The target is the CdiI immunity protein domain-containing protein from Gimesia aquarii.

Target sequence: MSDDHRDDDDGMEESDPFLFGLFEHLFDDDYPLSEEVIQFRKDFTVKQLGDYLAEYKHYDRYVGEEAIHKWIMDKYSWLPHQIKELSWGELDFILRDNEINEAVQFGHDKYKSD

Starting nanobody, numbered sequentially along the chain: QVQLQESGGGLVQPGGSLRLSCAASGLTISNSLLSWYRQAPGKERELVATTYGGDSDTQYADSVKGRFTISRDNAKNTVSLQMNSLKPEDTAVYYCNLFRLYNSRQEDYWGQGTQVTVSS

Structure prediction before any mutation:
Amino acid sequence: MSDDHRDDDDGMEESDPFLFGLFEHLFDDDYPLSEEVIQFRKDFTVKQLGDYLAEYKHYDRYVGEEAIHKWIMDKYSWLPHQIKELSWGELDFILRDNEINEAVQFGHDKYKSD
Amino acid sequence: QVQLQESGGGLVQPGGSLRLSCAASGLTISNSLLSWYRQAPGKERELVATTYGGDSDTQYADSVKGRFTISRDNAKNTVSLQMNSLKPEDTAVYYCNLFRLYNSRQEDYWGQGTQVTVSS
């Protein structure tokens, strides 16, 4: 990608926030979280992303996790069972995509002032 | 500046009740996972109650089921914990937590805590 261009152009920079993945905060160094809490946060993150994605893409029949699966099927032509077998790390990797980032930003902007 | 401010803690006898409240400023709670955690001396911080929204999206630690109720008021931007039938084992600092997806990252905010002491 790029060198550090703090004073200059981009060829670009240090880590882009999108490179850290959507599940970055599941492991809090200052306040260790139990596996139950980590799983609950993963489930919530998937649901929230999927709801944002569904609205952003105008999915009529898919919300939450199903919207994420729909997006993956449309983009990569995978079957539902292949998607269900993804690990969290694999899912995080697949979701590193500009369209996902746009959907998250869309959801944030929608709820920013509410 | 995002801030979470807890209130409602105090000293209470076993069997008594308290209501904790957490006011959020700097963001709206409507799209957030809201939780109460507690930490007793010498123990790890543990989840007490958490909610996405309404009652159907709410979970409780086994030790507080039937005694504690988490609720949210989006209009007042607050989350509350009603604690009934309190036991000495409920003594802890209680923390409000807000977690959400923002700017392609997760955000995790904590209050400073409020002390609950259950003692005869």

Nothing here has been measured; all structures and outcomes are computed predictions.

Q: In the binder's CDR1, N31 makes a backbone hydrogen bond to target Q48 and rests against Y111, while L33 contacts target F40 and F44. Is N31D+L33I predicted to enhance affinity, reduce it, or be neutral?

A: Reduce it. The mutant cannot be placed reliably on the target. The added charge or the altered branching may be responsible, but their effects cannot be separated.

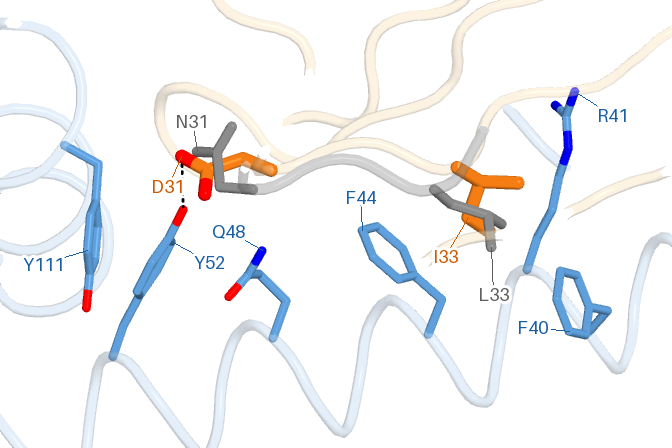
N31D+L33I near target F40, F44, Q48 and Y111, with old side chains gray, new ones orange and target residues blue. In every panel, a dashed line is a polar contact in that particular model; the text goes by what most predictions agree on, which may be fewer bonds.

Q: Binder S30 in CDR1 grazes target D114. Q106 in CDR3 contacts target L22, F23 and T45, hydrogen-bonding to T45 and the L22 backbone. Is S30R+Q106F expected to increase affinity?

A: No, little change is expected. R30 reaches target Y111, and F106 keeps the same neighbours without the hydrogen bonds. New contacts may offset those lost. The starting design stays.

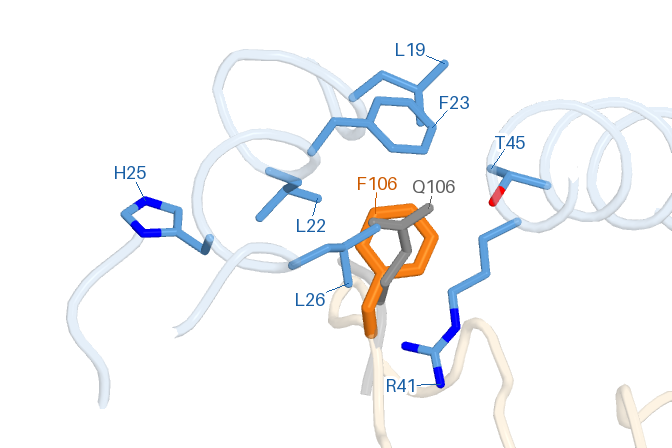
Q106F beside target L22, F23 and T45.

Q: Binder T50 and Q59, both in CDR2, touch target F40. Does T50W+Q59D bring about stronger predicted binding?

A: Yes, and this becomes the best design so far. W50 lies against target F40, while D59 makes no lasting contact. Tryptophan plausibly covers the phenyl ring better than threonine, though neither swap is tested alone.

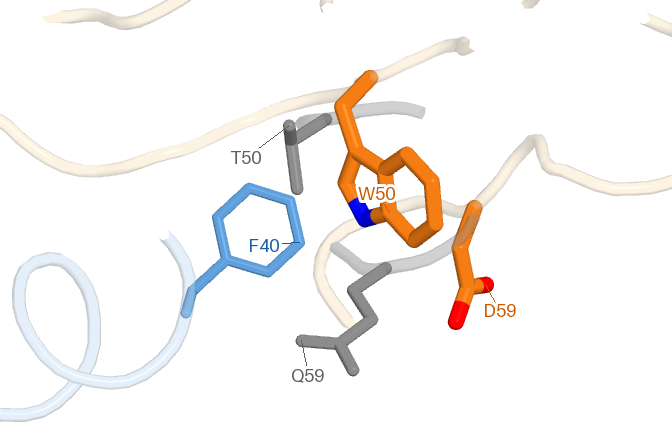
T50W+Q59D beside target F40.

Q: Binder S30 brushes target Y111 and D114, and Y102 in CDR3 lies against target H108 and hydrogen-bonds to it. Is S30T+Y102L predicted to be enhancing, reducing or neutral for affinity?

A: About neutral, so neither swap is kept. T30 only skims target Y111, and L102 still contacts H108. The lost hydrogen bond appears dispensable here.

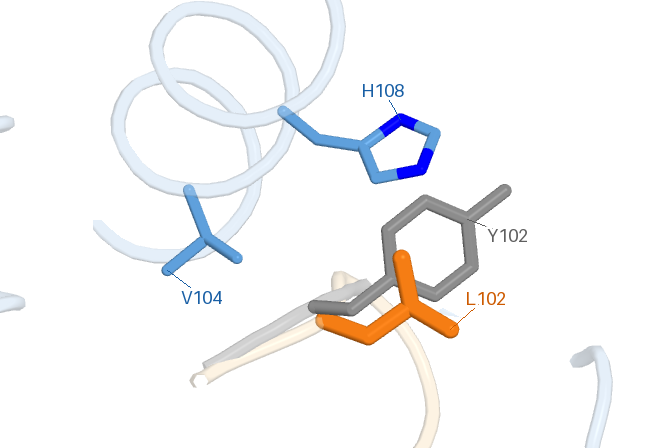
Y102L near target V104 and H108.

Q: Binder Y52 in CDR2 sits against target F44 and K47. Is Y52F expected to increase affinity?

A: No, a decrease is expected, and the tyrosine stays. F52 keeps target F44 but loses K47, and binder T28 loses target D114. The swap removes only a hydroxyl, which probably suits the charged surroundings of target K47 and D51.

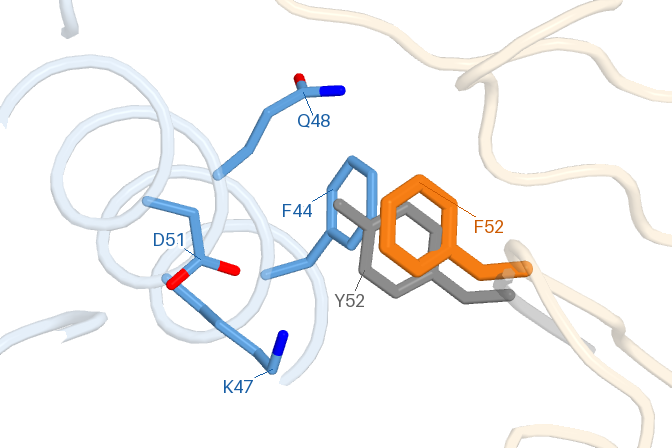
Y52F among target F44, K47, Q48 and D51.

Q: In CDR3, binder R100 lightly touches target F44 and Q48, and Y102 contacts and hydrogen-bonds to target H108. Does R100K+Y102A give stronger predicted binding?

A: No, it roughly matches the best design so far, which stands. K100 remains peripheral and A102 still touches target H108. Binder N103 also reaches H108 and binder Y52 gains a hydrogen bond to target D51, perhaps compensating for the missing ring.

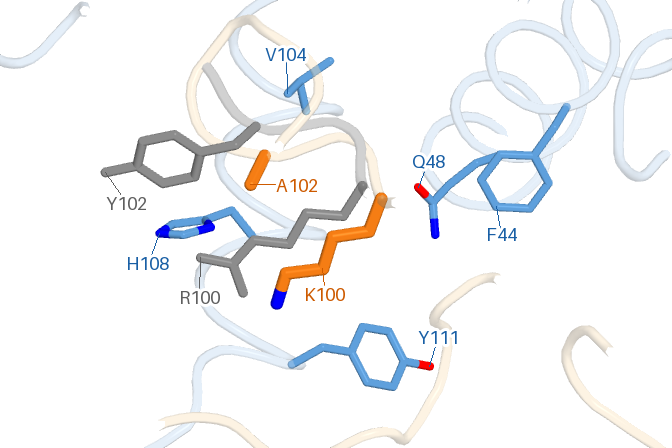
R100K+Y102A near target F44, Q48, H108 and Y111.

Q: Binder S104 in CDR3 hydrogen-bonds to target N101. Would S104K be predicted to raise affinity, lower it, or leave it alone?

A: Leave it about the same, and the swap is dropped. K104 gives up the bond and only brushes target F18, F20 and G21, suggesting that the bond contributes little.

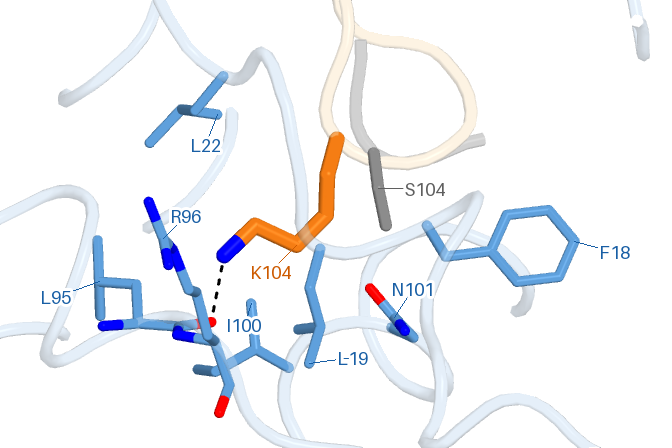
S104K near target F18, L19, L22 and N101.

Q: Binder Y52 contacts target F44 and K47, while N103 in CDR3 grazes target V104 and Q105. Is Y52L+N103K expected to increase affinity?

A: No, a decrease is expected, and both swaps are discarded. L52 loses target K47, and K103 makes only glancing contacts with target Q105 and H108. The resemblance to Y52F points toward the missing tyrosine, though N103K may contribute.

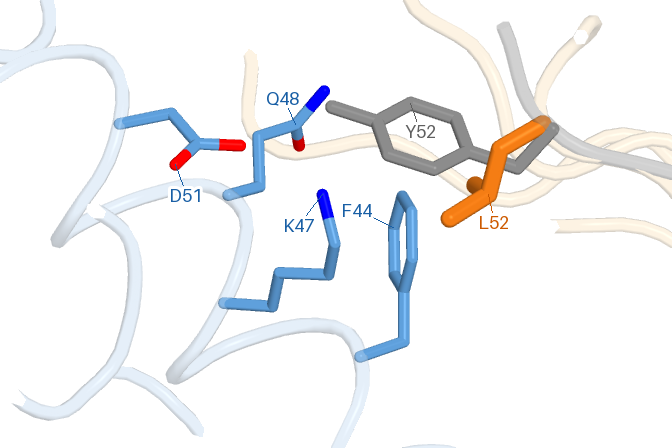
Y52L among target F44, K47, Q48 and D51.

Q: Binder Q106 now touches target F23, L26 and T45, hydrogen-bonding to T45 and the L22 backbone. Does Q106H bring about stronger predicted binding?

A: Yes, giving a new best design so far. H106 retains only its contact and hydrogen bond with target T45, and binder T28 loses target D114. These contacts do not explain the gain.

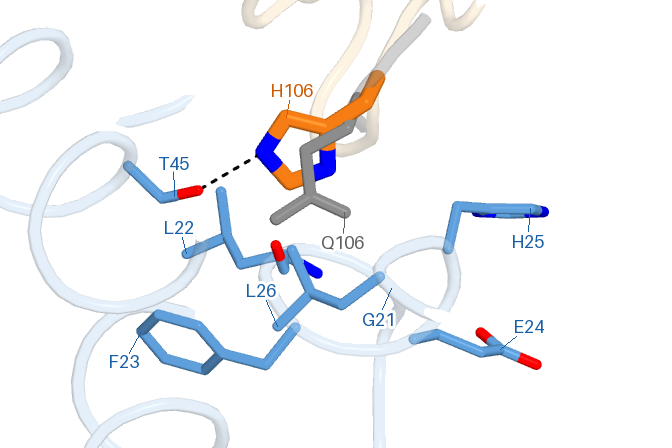
Q106H near target L22, F23, L26 and T45.

Q: Binder L33 nestles against target F40 and F44. Is L33F predicted to enhance affinity, reduce it, or be neutral?

A: Reduce it, so leucine stays. F33 touches the same target residues, leaving no clear explanation in the contacts. A larger, rigid ring may fit less comfortably between them.

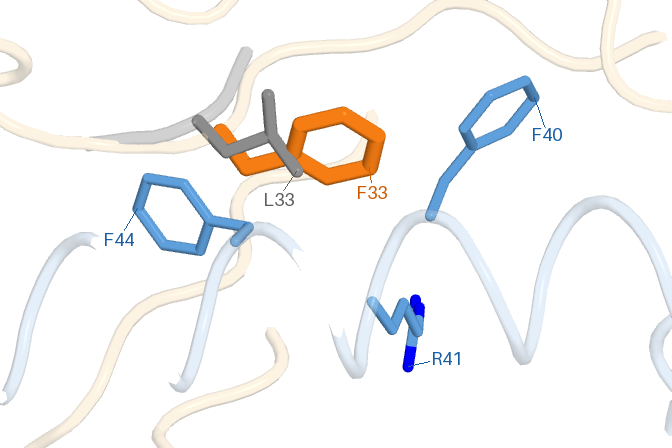
L33F beside target F40, R41 and F44.

Q: Binder S104 hydrogen-bonds to target N101, and H106 contacts and hydrogen-bonds to target T45. Is S104Y+H106L expected to increase affinity?

A: No, a decrease is expected, and the pair is set aside. Y104 meets target P17, while L106 contacts target L22, L26 and T45. Both hydrogen bonds disappear. Leucine seems suited to its nonpolar neighbours, so the bulky tyrosine may be the problem, but neither swap is isolated.

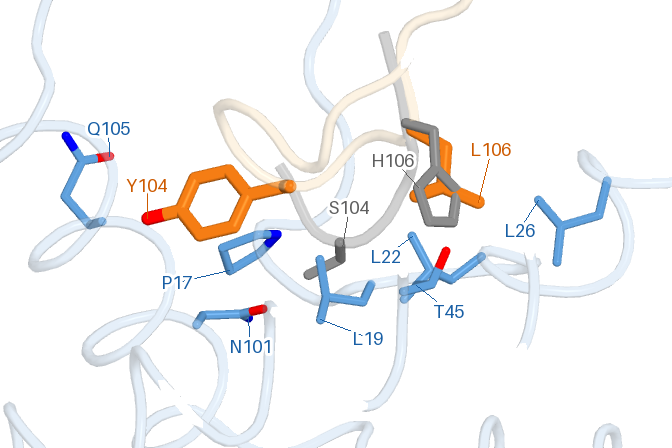
S104Y+H106L near target P17, L22, L26, T45 and N101.

Q: Binder F99 in CDR3 lies against target R41 and F44. Does F99D give stronger predicted binding?

A: No, predicted binding weakens greatly, and F99 stays. D99 forms a salt bridge with target R41 but loses the ring's packing against R41 and F44. The charge pair probably cannot repay that loss and the cost of stripping water from a carboxylate.

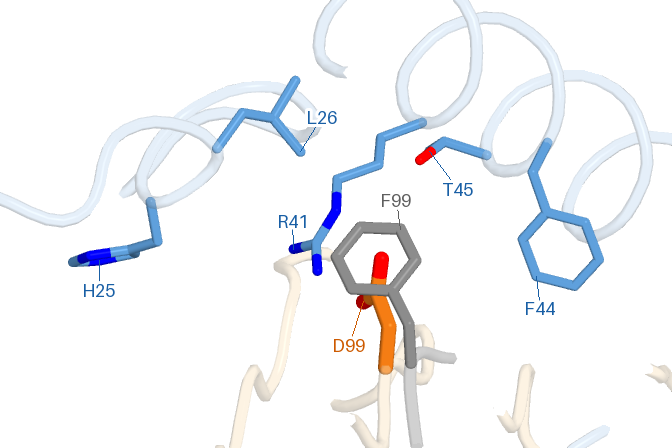
F99D near target L26, R41, F44 and T45.

Q: Binder L101 in CDR3 touches target Q48, L49 and V104, with a backbone hydrogen bond to Q48. H106 contacts and hydrogen-bonds to target T45. Is L101F+H106L predicted to be enhancing, reducing or neutral for affinity?

A: Enhancing, and this becomes the best design so far. F101 keeps the old contacts, adds target F18, L22, T45 and Y52, and gains a backbone bond to that tyrosine. L106 meets target L22, L26 and T45. Binder Y102 now bonds to the target H108 backbone and touches Y111.

The phenyl ring probably fills a hydrophobic pocket that leucine only partly occupies, although the swaps share the credit.

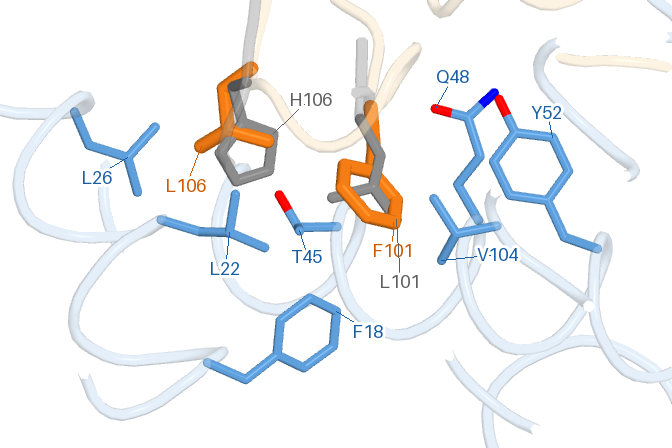
L101F+H106L among target F18, L22, L26, T45, Q48, Y52 and V104.

Q: Binder L33 contacts target F40 and F44. Binder Y52 contacts target F44 and K47 and hydrogen-bonds to D51. Is L33Y+Y52K expected to increase affinity?

A: No, a large decrease is expected, and the mutant is dropped. No reliable binding arrangement emerges. Tyrosine may crowd position 33, and lysine may be repelled by target K47, but both explanations are tentative.

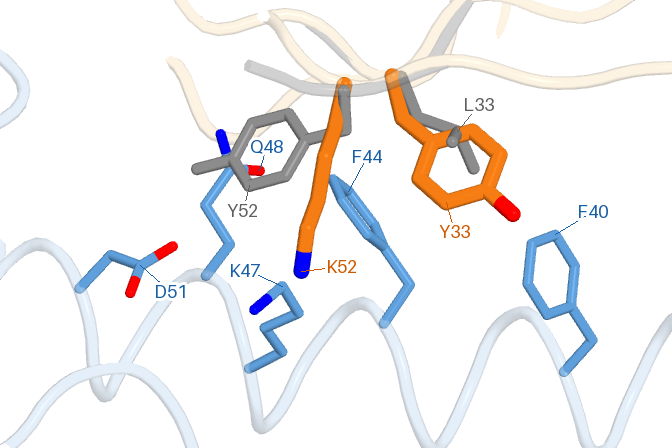
L33Y+Y52K laid onto the earlier design's pose, near target F40, F44, K47 and D51.

Q: Binder F101 contacts target F18, L22, T45, Q48, L49, Y52 and V104, while S104 now just skims target L22 and V104. Does F101L+S104N bring about stronger predicted binding?

A: No, predicted binding is much weaker, so neither swap is kept. N104 settles against target V104, but L101 loses target F18, L22 and T45. Binder Y102 also loses target Y111 and its bond to the H108 backbone. An underfilled pocket is a likely cause, though S104N may contribute.

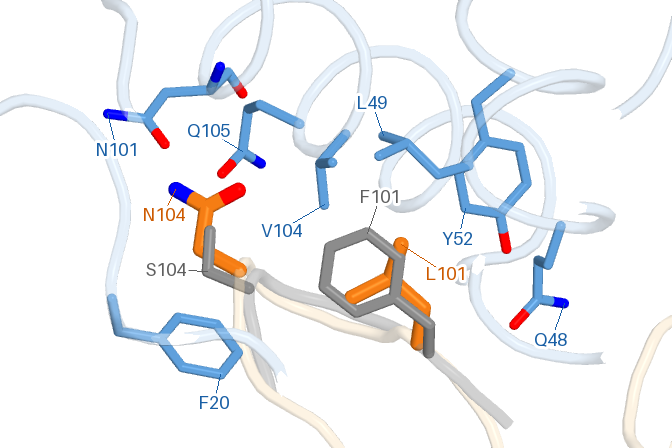
F101L+S104N near target Q48, L49, Y52 and V104.

Q: Binder N31 touches target Y111 and bonds through its backbone to Q48, and F101 occupies the pocket between target F18 and Y52. Would N31T+F101L be predicted to raise affinity, lower it, or leave it alone?

A: Lower it sharply, and the best design so far stands. T31 preserves asparagine's contacts. L101 again loses target F18, L22 and T45, this time along with its backbone bond to target Y52, and binder Y102 suffers the same losses as before. The repetition supports phenylalanine at 101 without clearing N31T.

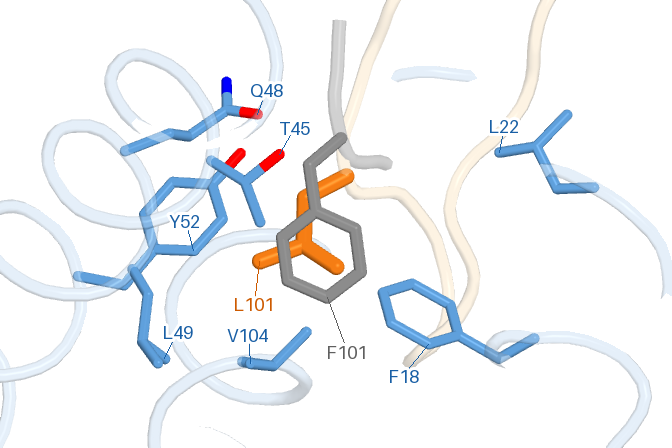
F101L among target F18, L22, T45, Q48, L49, Y52 and V104.

Q: Binder N31 lies by target Y111, its backbone bonded to Q48. Is N31F alone expected to increase affinity?

A: No, a large decrease is expected, and N31 stays. F31 keeps both interactions, but binder Y102 loses target Y111 and its bond to the H108 backbone. The new ring may displace Y102 by competing for room beside Y111.

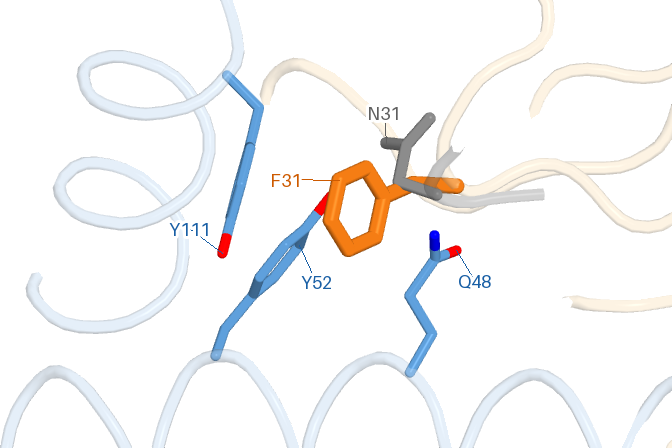
N31F beside target Q48, Y52 and Y111.

Q: Binder G26 in CDR1 makes no lasting target contact, and S104 grazes target L22 and V104. Does G26L+S104T give stronger predicted binding?

A: No, predicted binding weakens greatly, and both swaps are dropped. L26 in the binder still makes no lasting contact, T104 meets target P17, and binder Y102 loses its bond to the target H108 backbone. The contacts explain little; replacing a flexible glycine or adding a branched threonine may distort a loop.

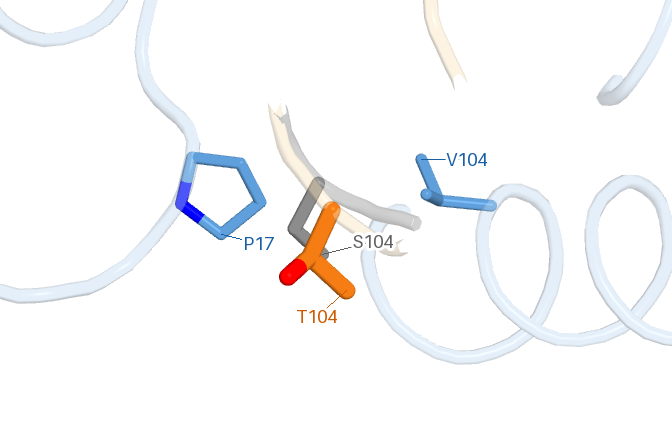
S104T near target P17 and V104.

The best design overall carries T50W+Q59D+L101F+Q106L relative to the start, reaching L106 by way of histidine. It is predicted to bind far better than the starting nanobody, with a confidently modelled interface.

Its sequence: QVQLQESGGGLVQPGGSLRLSCAASGLTISNSLLSWYRQAPGKERELVAWTYGGDSDTDYADSVKGRFTISRDNAKNTVSLQMNSLKPEDTAVYYCNLFRFYNSRLEDYWGQGTQVTVSS

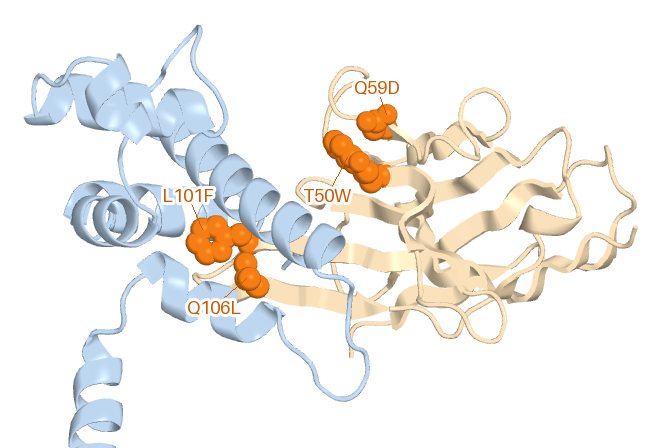
The whole final complex, with the target pale blue, the binder pale orange and side chains that differ from the start as orange spheres.

The predictions favor a binder that covers the target's hydrophobic helical surfaces with well-fitted side chains. At binder position 101, they favor phenylalanine in the pocket lined by target F18, L22, L49, Y52 and V104, with L106 alongside. Around target F40 and F44, they favor leucine at 33, phenylalanine at 99 and tryptophan at 50, the last tested only together with D59.

At the polar margins, they favor binder Y52, whose hydroxyl can reach target D51, and the compact N31 beside target Q48 and Y111. Binder N97 and D108 engage target R41, and binder D57 pairs with target K47, though these positions are never varied. Binder positions 30, 100 and 102 tolerate paired swaps earlier on, but Y102's later bond to the target H108 backbone looks worth preserving.

The predictions argue against larger rings at 31 or 33, removing the hydroxyl at 52, and trading the ring at 99 for a salt bridge. With less certainty, they also discourage shrinking F101 or replacing G26 or S104.